Side-chain requirements of an antibody Fv designed against a bacterial UPF0235 protein

The target is the bacterial UPF0235 protein ENN35_05665.

Target sequence: MLHITEKNGGVIFAVRVLPRSSRSEIAGLHGGALKVRITAAPVEGKANEACVACIADFLGVPKSRVEIIAGSTAKNKRLFVAGMTRTQVESRINDL

Starting Fv, with heavy (H:) and light (L:) chains each numbered sequentially: VH: QVQLVQSGAEVKKPGASVKVSCETSGYIFTSHRISWVRQAPGHGLEWMGWIDPFGGRTNYAQKLQGRVTMTTDTSTSTAYMELRSLRSDDTAVYYCARLRYRYGRLDYWGQGTLVTVSS VL: DIQMTQSPSSVSASVGDRVTITCRASQGISKYLAWFQHKPGKAPKLLIYAASTLQSGVPSRFSGSGSGTDFTLTISSLQPEDFATYYCQQSYGKPFTFGQGTRLEIK

Co-folded model of the target and the binder:
Amino acid sequence: MLHITEKNGGVIFAVRVLPRSSRSEIAGLHGGALKVRITAAPVEGKANEACVACIADFLGVPKSRVEIIAGSTAKNKRLFVAGMTRTQVESRINDL
Amino acid sequence: QVQLVQSGAEVKKPGASVKVSCETSGYIFTSHRISWVRQAPGHGLEWMGWIDPFGGRTNYAQKLQGRVTMTTDTSTSTAYMELRSLRSDDTAVYYCARLRYRYGRLDYWGQGTLVTVSS
Amino acid sequence: DIQMTQSPSSVSASVGDRVTITCRASQGISKYLAWFQHKPGKAPKLLIYAASTLQSGVPSRFSGSGSGTDFTLTISSLQPEDFATYYCQQSYGKPFTFGQGTRLEIK
């Protein structure tokens, strides 16, 4: 189960980034974090951009509403997504 | 039970527009994208694009870019597809289908709407 | 665009027969392949997704296999209600694309 914190008009949750995958996608849950596959190499700027894009696409929000708030240089990251509730995120995760 | 019910058949002249509706029930409308697929007589299935009811984001097949607009009304759980500047080769049965994120699968479909474009 | 080529274009078979339909992608699509059954006057019905995963409520006589570029739908013992056109569809890349269809006729 993904731990989701509601804060500041949005949600905070953990992701685990898997670079150099065959395609960008949300690959499920692992250890209370959302697994995010990206095609980009693990070069910080490219990997972070791909992670944000993948999450934004999955949640149906603009990329500008998605921010990495911790772990910008690590595979384990914490993200903030503005303008979403816990229930809205959970409804998308239930499809995984 | 998930159900997608489409509007009725339409007959149009070349140059006109058509707007097909797809009313959904049995699931949370904003949790899944809606894809549109058409089939011309004697031809296979052709994917047209999808709309995400959460926020209204769209992705259109490039062949149709500029002629298609997909919208939703969350208060009625209804998706719409409008095709403009109709040509005779737009004659087809138009389907809406629920698009699941996992594997991009189209698991529930509407009954189809025949659009006939003739002079 | 990723082209999907089905074979055969049509097949005629008897109740109880094993039927095999193939689908080839113009590039690797991993296992992002679905099979649909389409009967006249009805909406397409999802049978198989992820190349080999049976959709809920679909009879076990339907099975799928393959990965990459070459995929197969098998009906192990044909039933009268299996008369239809069958389509493969890739969801690896946009636009999603369908094979041209295989018409299955039952004697």

All structures and outcomes here are computed predictions, untested by experiment.

The first variant carries L:Ser91Tyr, at a CDR-L3 serine that only grazes target Arg23 (target residues take no prefix). If this mutation is introduced, binding is predicted to weaken sharply. The tyrosine comes no closer to engaging Arg23, and neighbouring L:Tyr92 loses its packing against that residue, suggesting that the added bulk disturbs the loop. The starting Fv remains the working design.

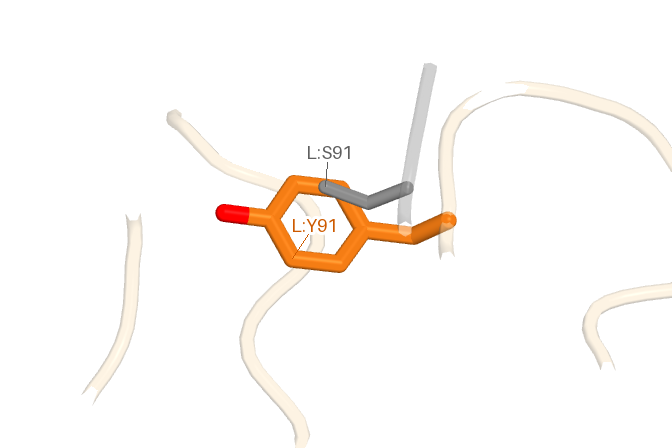
L:Ser91Tyr, with the old side chain gray and the new one orange; target residues, blue in these close-ups, are too distant to appear. The close-ups each come from a single predicted structure, whose polar contacts are dashed; some don't hold up in repeat predictions, and the text doesn't count them.

H:Tyr101Val alters a CDR-H3 tyrosine that packs against Ile26, Phe58 and Leu96, hydrogen bonds to the Ile26 backbone, and bonds through its own backbone to Asp95. The mutation is expected to weaken binding greatly, and the complex can no longer be modelled with confidence. Valine probably lacks the reach to cover this hydrophobic patch, and it has no hydroxyl to offer Ile26.

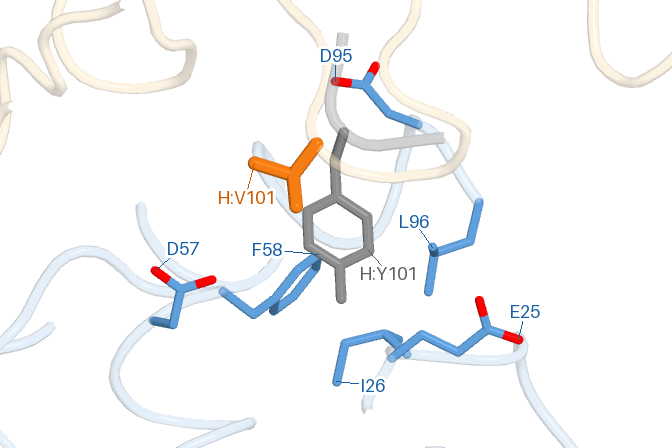
H:Tyr101Val beside target Ile26, Phe58, Asp95 and Leu96.

H:Arg102Tyr and L:Ser91Thr together replace a CDR-H3 arginine resting on Leu96 and the serine near Arg23. What the pair does, in the prediction, is reduce binding severely. No reliable pose emerges, and the loss cannot be assigned to either mutation.

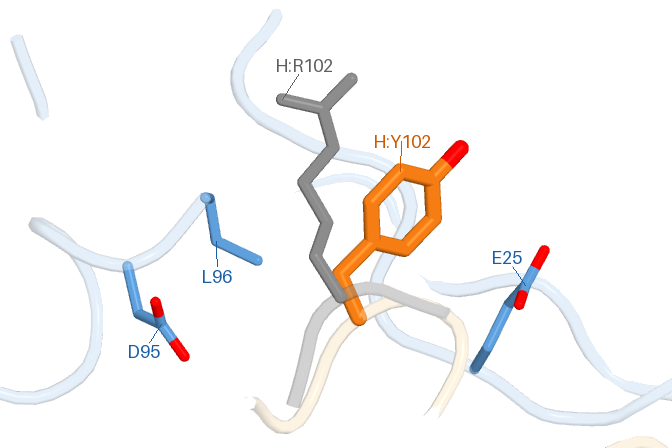
H:Arg102Tyr, superimposed on the working design's pose, near target Glu25, Asp95 and Leu96.

H:Arg57Tyr changes a CDR-H2 arginine that merely brushes Ala56, Asp57, Gly60 and Val61. With this mutation included, the binder is predicted to track the working design closely. The tyrosine skims Asp57 and Gly60, so one loosely engaged side chain seems to have replaced another. It is not kept.

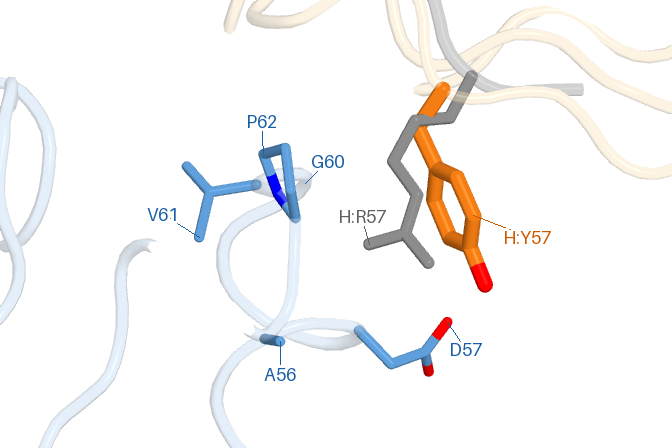
H:Arg57Tyr near target Ala56, Asp57, Gly60 and Val61.

H:Arg57His is combined with H:Tyr101Phe, which removes the hydroxyl from the tyrosine bonded to Ile26. This variant's predicted affinity falls steeply. The histidine makes no stable contact. The phenylalanine packs against Ile26, Asp57 and Phe58 and keeps the backbone bond to Asp95, while H:Arg100 gains a hydrogen bond to the Asp95 backbone. However, the Ile26 hydrogen bond and the Leu96 contact disappear. Since position 57 has tolerated one substitution, the missing hydroxyl is the likelier cause, though it is not tested alone.

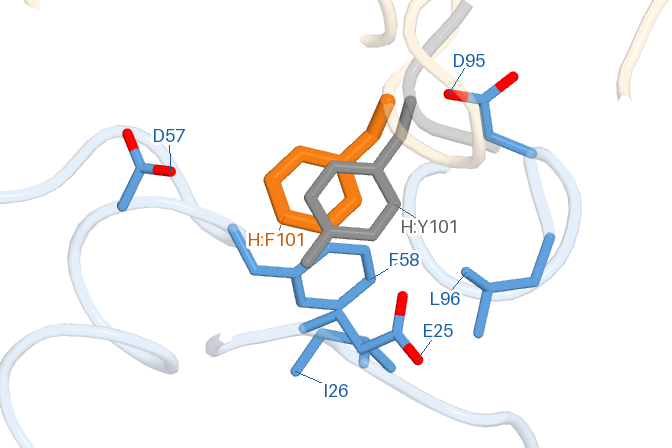
H:Tyr101Phe among target Ile26, Asp57, Phe58 and Leu96.

L:Tyr92Leu replaces a CDR-L3 tyrosine that packs against Arg23, bonds to it through the main chain, and hydrogen bonds to the Ser22 backbone. If leucine is introduced here, modelled binding weakens. The packing survives but both hydrogen bonds go, which suggests that hydrophobic contact alone is insufficient at this polar loop.

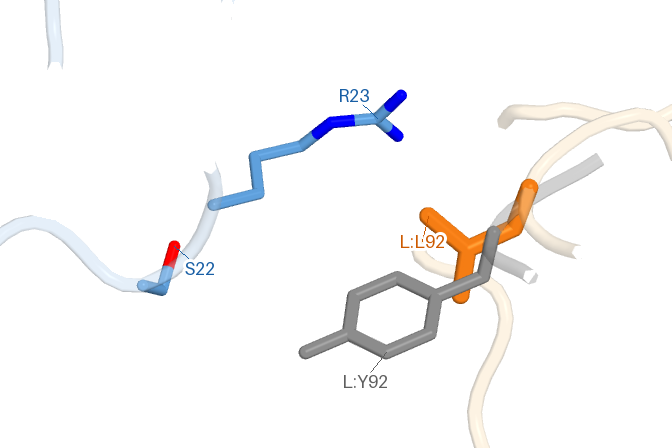
L:Tyr92Leu next to target Ser22 and Arg23.

H:Asp52Ala removes a CDR-H2 salt bridge to Arg92, while H:Tyr101Ile replaces the ring lying on Ile26, Phe58 and Leu96. The combination is expected to weaken binding greatly, and it yields no trustworthy pose. Losing either the charge pair or the tyrosine could account for this.

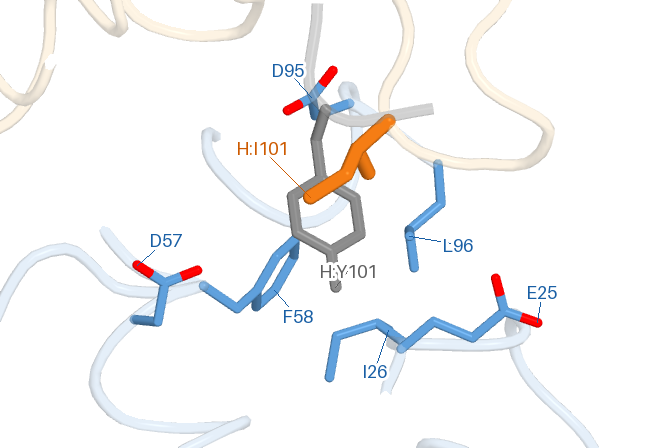
H:Tyr101Ile beside target Ile26, Phe58, Asp95 and Leu96.

H:Arg33Phe alters a CDR-H1 arginine that forms a salt bridge with Asp57 and hydrogen bonds to its backbone, but also lies near the like charge of Arg92. What the mutation does is reduce predicted binding drastically, leaving the docking uncertain. Phenylalanine can supply neither interaction with Asp57, and these apparently outweigh any repulsion from Arg92.

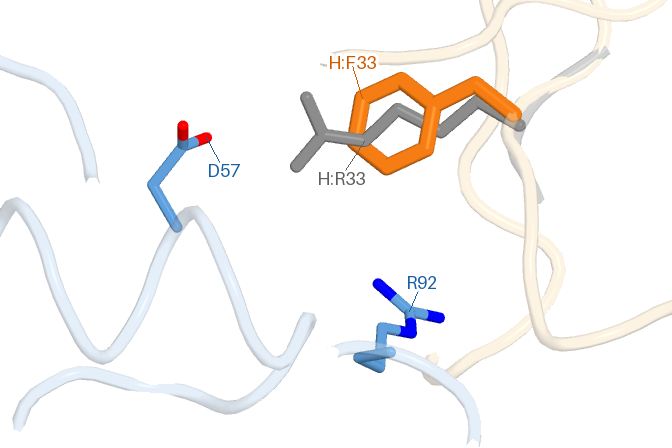
H:Arg33Phe, superimposed on the working design's pose, with target Asp57 and Arg92.

H:Phe54Val shrinks a CDR-H2 side chain packed against Val61, Met84 and Gln88, and H:Arg102Met uncharges the residue on Leu96. With both included, the binder is predicted to fall far short of the working design. No dependable structure is available to show which mutation is responsible.

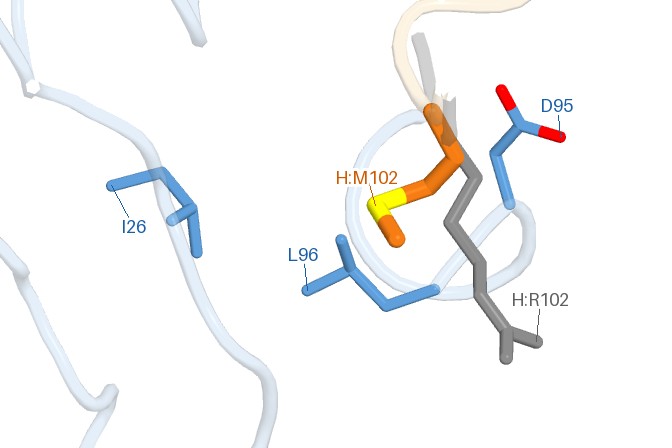
H:Arg102Met, superimposed on the working design's pose, near target Ile26, Asp95 and Leu96.

H:Ser31Asn, at a CDR-H1 serine in slight contact with target Ser91 and Arg92, is paired with H:Arg102Tyr at the Leu96 contact. The variant's computed affinity drops sharply, again without a credible pose. All variants replacing H:Arg102 have fared badly, hinting that the arginine matters, but each carries a second mutation.

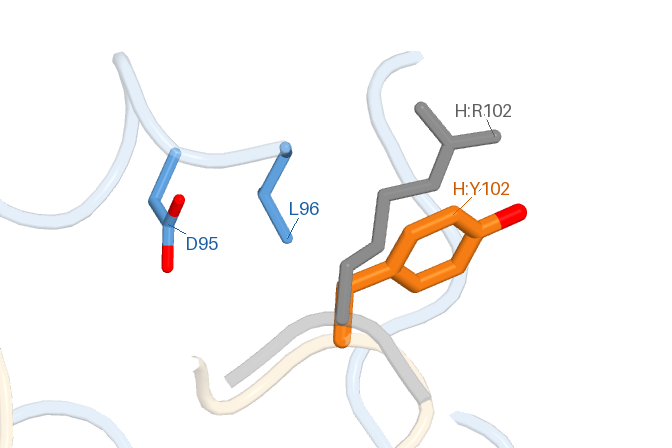
H:Arg102Tyr, superimposed on the working design's pose, near target Asp95 and Leu96.

H:Arg57Lys keeps the positive charge at the position loosely facing Ala56, Asp57, Gly60 and Val61. If it is introduced, predicted binding stays about the same. The lysine forms a salt bridge with Asp57, but the gain may be offset by the cost of desolvating and ordering a flexible side chain. The working design is unchanged.

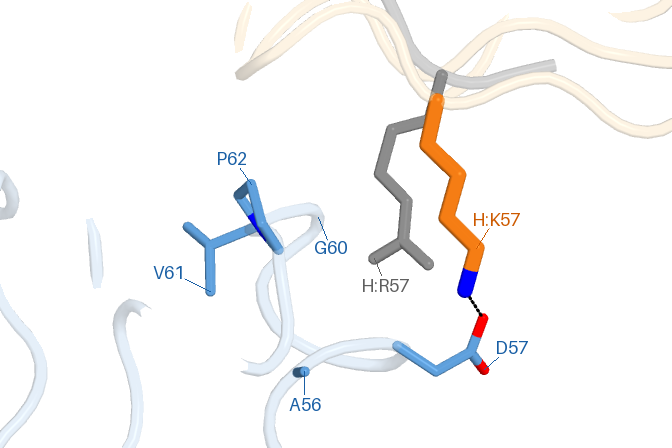
H:Arg57Lys near target Asp57, Gly60 and Val61.

H:Phe54Ile and H:Arg57Asn alter both the ring on Val61, Met84 and Gln88 and the weakly engaged arginine nearby. Together they are expected to improve binding, and both enter the working design. The isoleucine packs against Gly60, Met84 and Gln88, while the asparagine contacts Val61 and hydrogen bonds to its backbone. H:Asp52 now packs against Gly60, H:Gly55 forms a main-chain hydrogen bond with it, and the H:Ser31 backbone bonds to Arg92, although H:Arg102 leaves Leu96. The smaller side chains plausibly let CDR-H2 settle closer to the target loop, but neither can be credited alone.

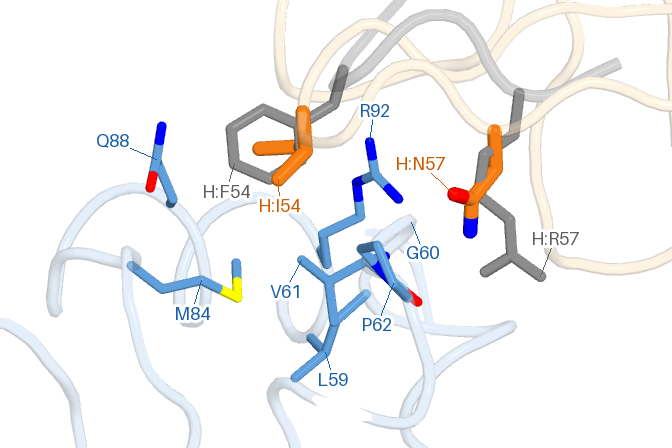
H:Phe54Ile and H:Arg57Asn with target Gly60, Val61, Met84 and Gln88.

H:Ile54Val trims a carbon from the new isoleucine on Gly60, Met84 and Gln88. What this does is leave predicted binding much as it was. The valine makes only glancing contacts, including Gly60, Val61 and Met84, so tight packing here seems dispensable in the remodelled loop. Its earlier poor showing may therefore reflect H:Arg102Met or the different background. Isoleucine stays.

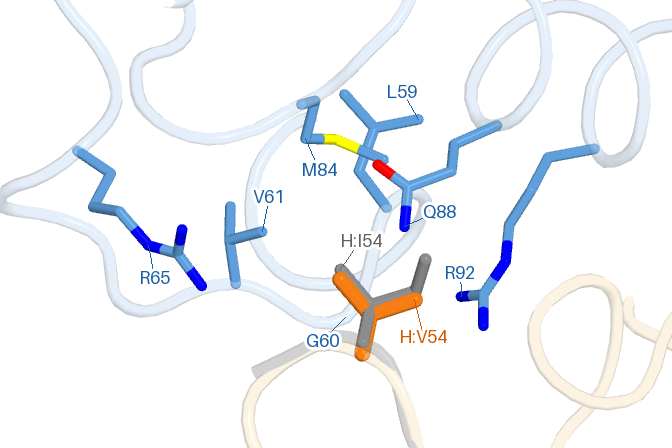
H:Ile54Val near target Gly60, Val61, Met84 and Gln88.

H:Thr30Ser and H:His32Pro change two CDR-H1 residues, the first bonded through its backbone to Arg92 and the second packed against Asp95. As long as both are included, the binder is predicted to underperform the working design by a wide margin. Both new residues only skim the target. H:Ser31 trades its bond to Arg92 for one to the target Ser91 backbone, and H:Arg102 regains Leu96, but H:Arg33 loses its Asp57 salt bridge and H:Asp52 its Gly60 contact. Proline may distort the loop, although its effect is not isolated.

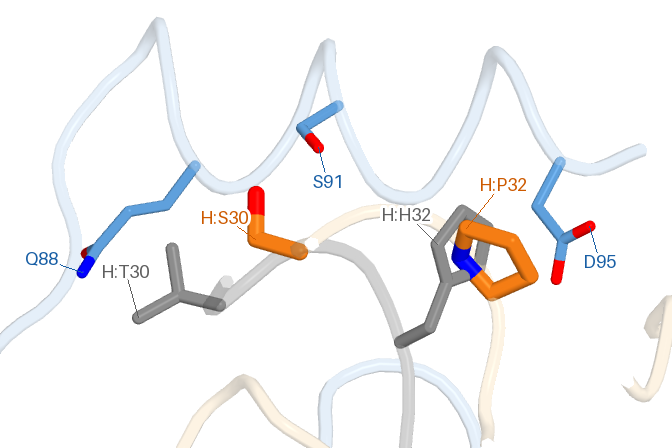
H:Thr30Ser and H:His32Pro opposite target Gln88, Ser91 and Asp95.

H:Arg33Asn and H:Tyr101Arg replace the partner of Asp57 and the ring on Ile26, Phe58 and Leu96. This variant's predicted affinity decreases greatly, and its pose is unresolved. Asparagine cannot form the salt bridge and arginine brings charge to a hydrophobic patch, so either could be responsible.

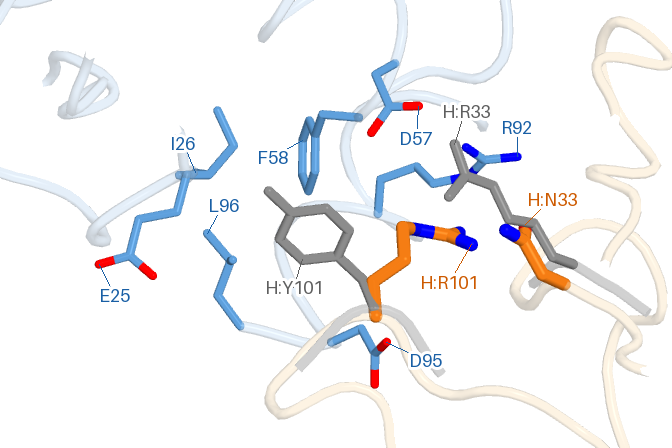
H:Arg33Asn and H:Tyr101Arg with target Ile26, Asp57, Phe58, Arg92 and Leu96.

L:Tyr32Phe removes the hydroxyl from a CDR-L1 tyrosine that packs against Arg23 and hydrogen bonds to Glu25. If it is introduced, modelled binding stays about level. The ring still lies against Arg23, and H:Arg102 returns to Leu96, so the lost Glu25 bond appears minor or compensated. The working design keeps tyrosine.

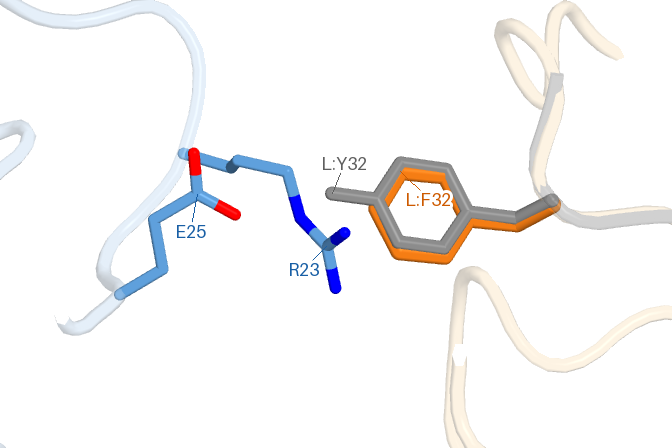
L:Tyr32Phe beside target Arg23 and Glu25.

H:Gly55Ala adds a methyl group to the CDR-H2 residue whose main chain hydrogen bonds to that of Gly60. The mutation is expected to improve binding and is carried forward. Alanine retains the same bond, so its contacts do not explain the gain; it may stiffen the loop in its bound shape.

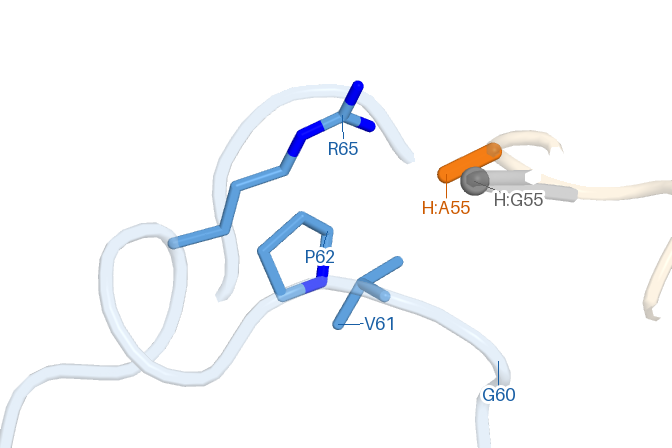
H:Gly55Ala near target Gly60, Val61, Pro62 and Arg65.

The best design overall thus carries H:Phe54Ile, H:Gly55Ala and H:Arg57Asn, all in CDR-H2. Its interface is modelled with confidence, and it is predicted to bind far better than the starting Fv.

Final sequence: VH: QVQLVQSGAEVKKPGASVKVSCETSGYIFTSHRISWVRQAPGHGLEWMGWIDPIAGNTNYAQKLQGRVTMTTDTSTSTAYMELRSLRSDDTAVYYCARLRYRYGRLDYWGQGTLVTVSS VL: DIQMTQSPSSVSASVGDRVTITCRASQGISKYLAWFQHKPGKAPKLLIYAASTLQSGVPSRFSGSGSGTDFTLTISSLQPEDFATYYCQQSYGKPFTFGQGTRLEIK

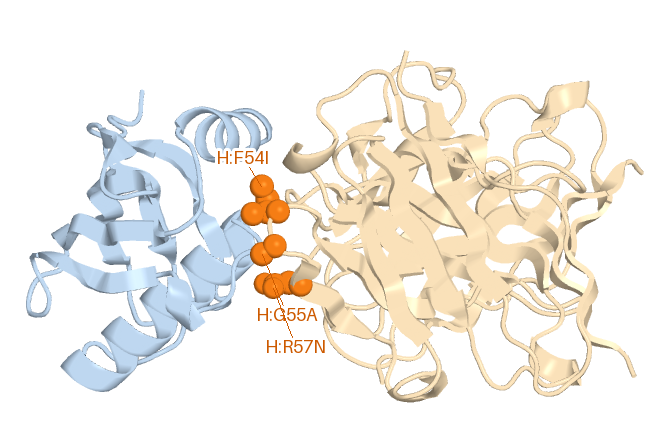
The final complex, with the target pale blue, the binder pale orange and the mutated side chains as orange spheres.

Against this target, the predictions favor a tyrosine at H:101, whose ring covers Ile26, Phe58 and Leu96 and whose hydroxyl reaches the Ile26 backbone, and an arginine at H:33 to pair with Asp57. H:Asp52 and H:Arg100 complement the helix bearing Arg92 and Asp95, though neither is tested alone. At the Gly60–Val61 loop, they favor close backbone hydrogen bonding, with isoleucine or valine at H:54, alanine at H:55 and asparagine at H:57. Around Arg23, tyrosine is preferred at L:92, while either tyrosine or phenylalanine serves at L:32. They disfavor a bulky residue at L:91 and any replacement tried for H:Tyr101 or H:Arg33. On the weaker evidence of paired mutations, H:Arg102 is best retained and proline avoided at H:32.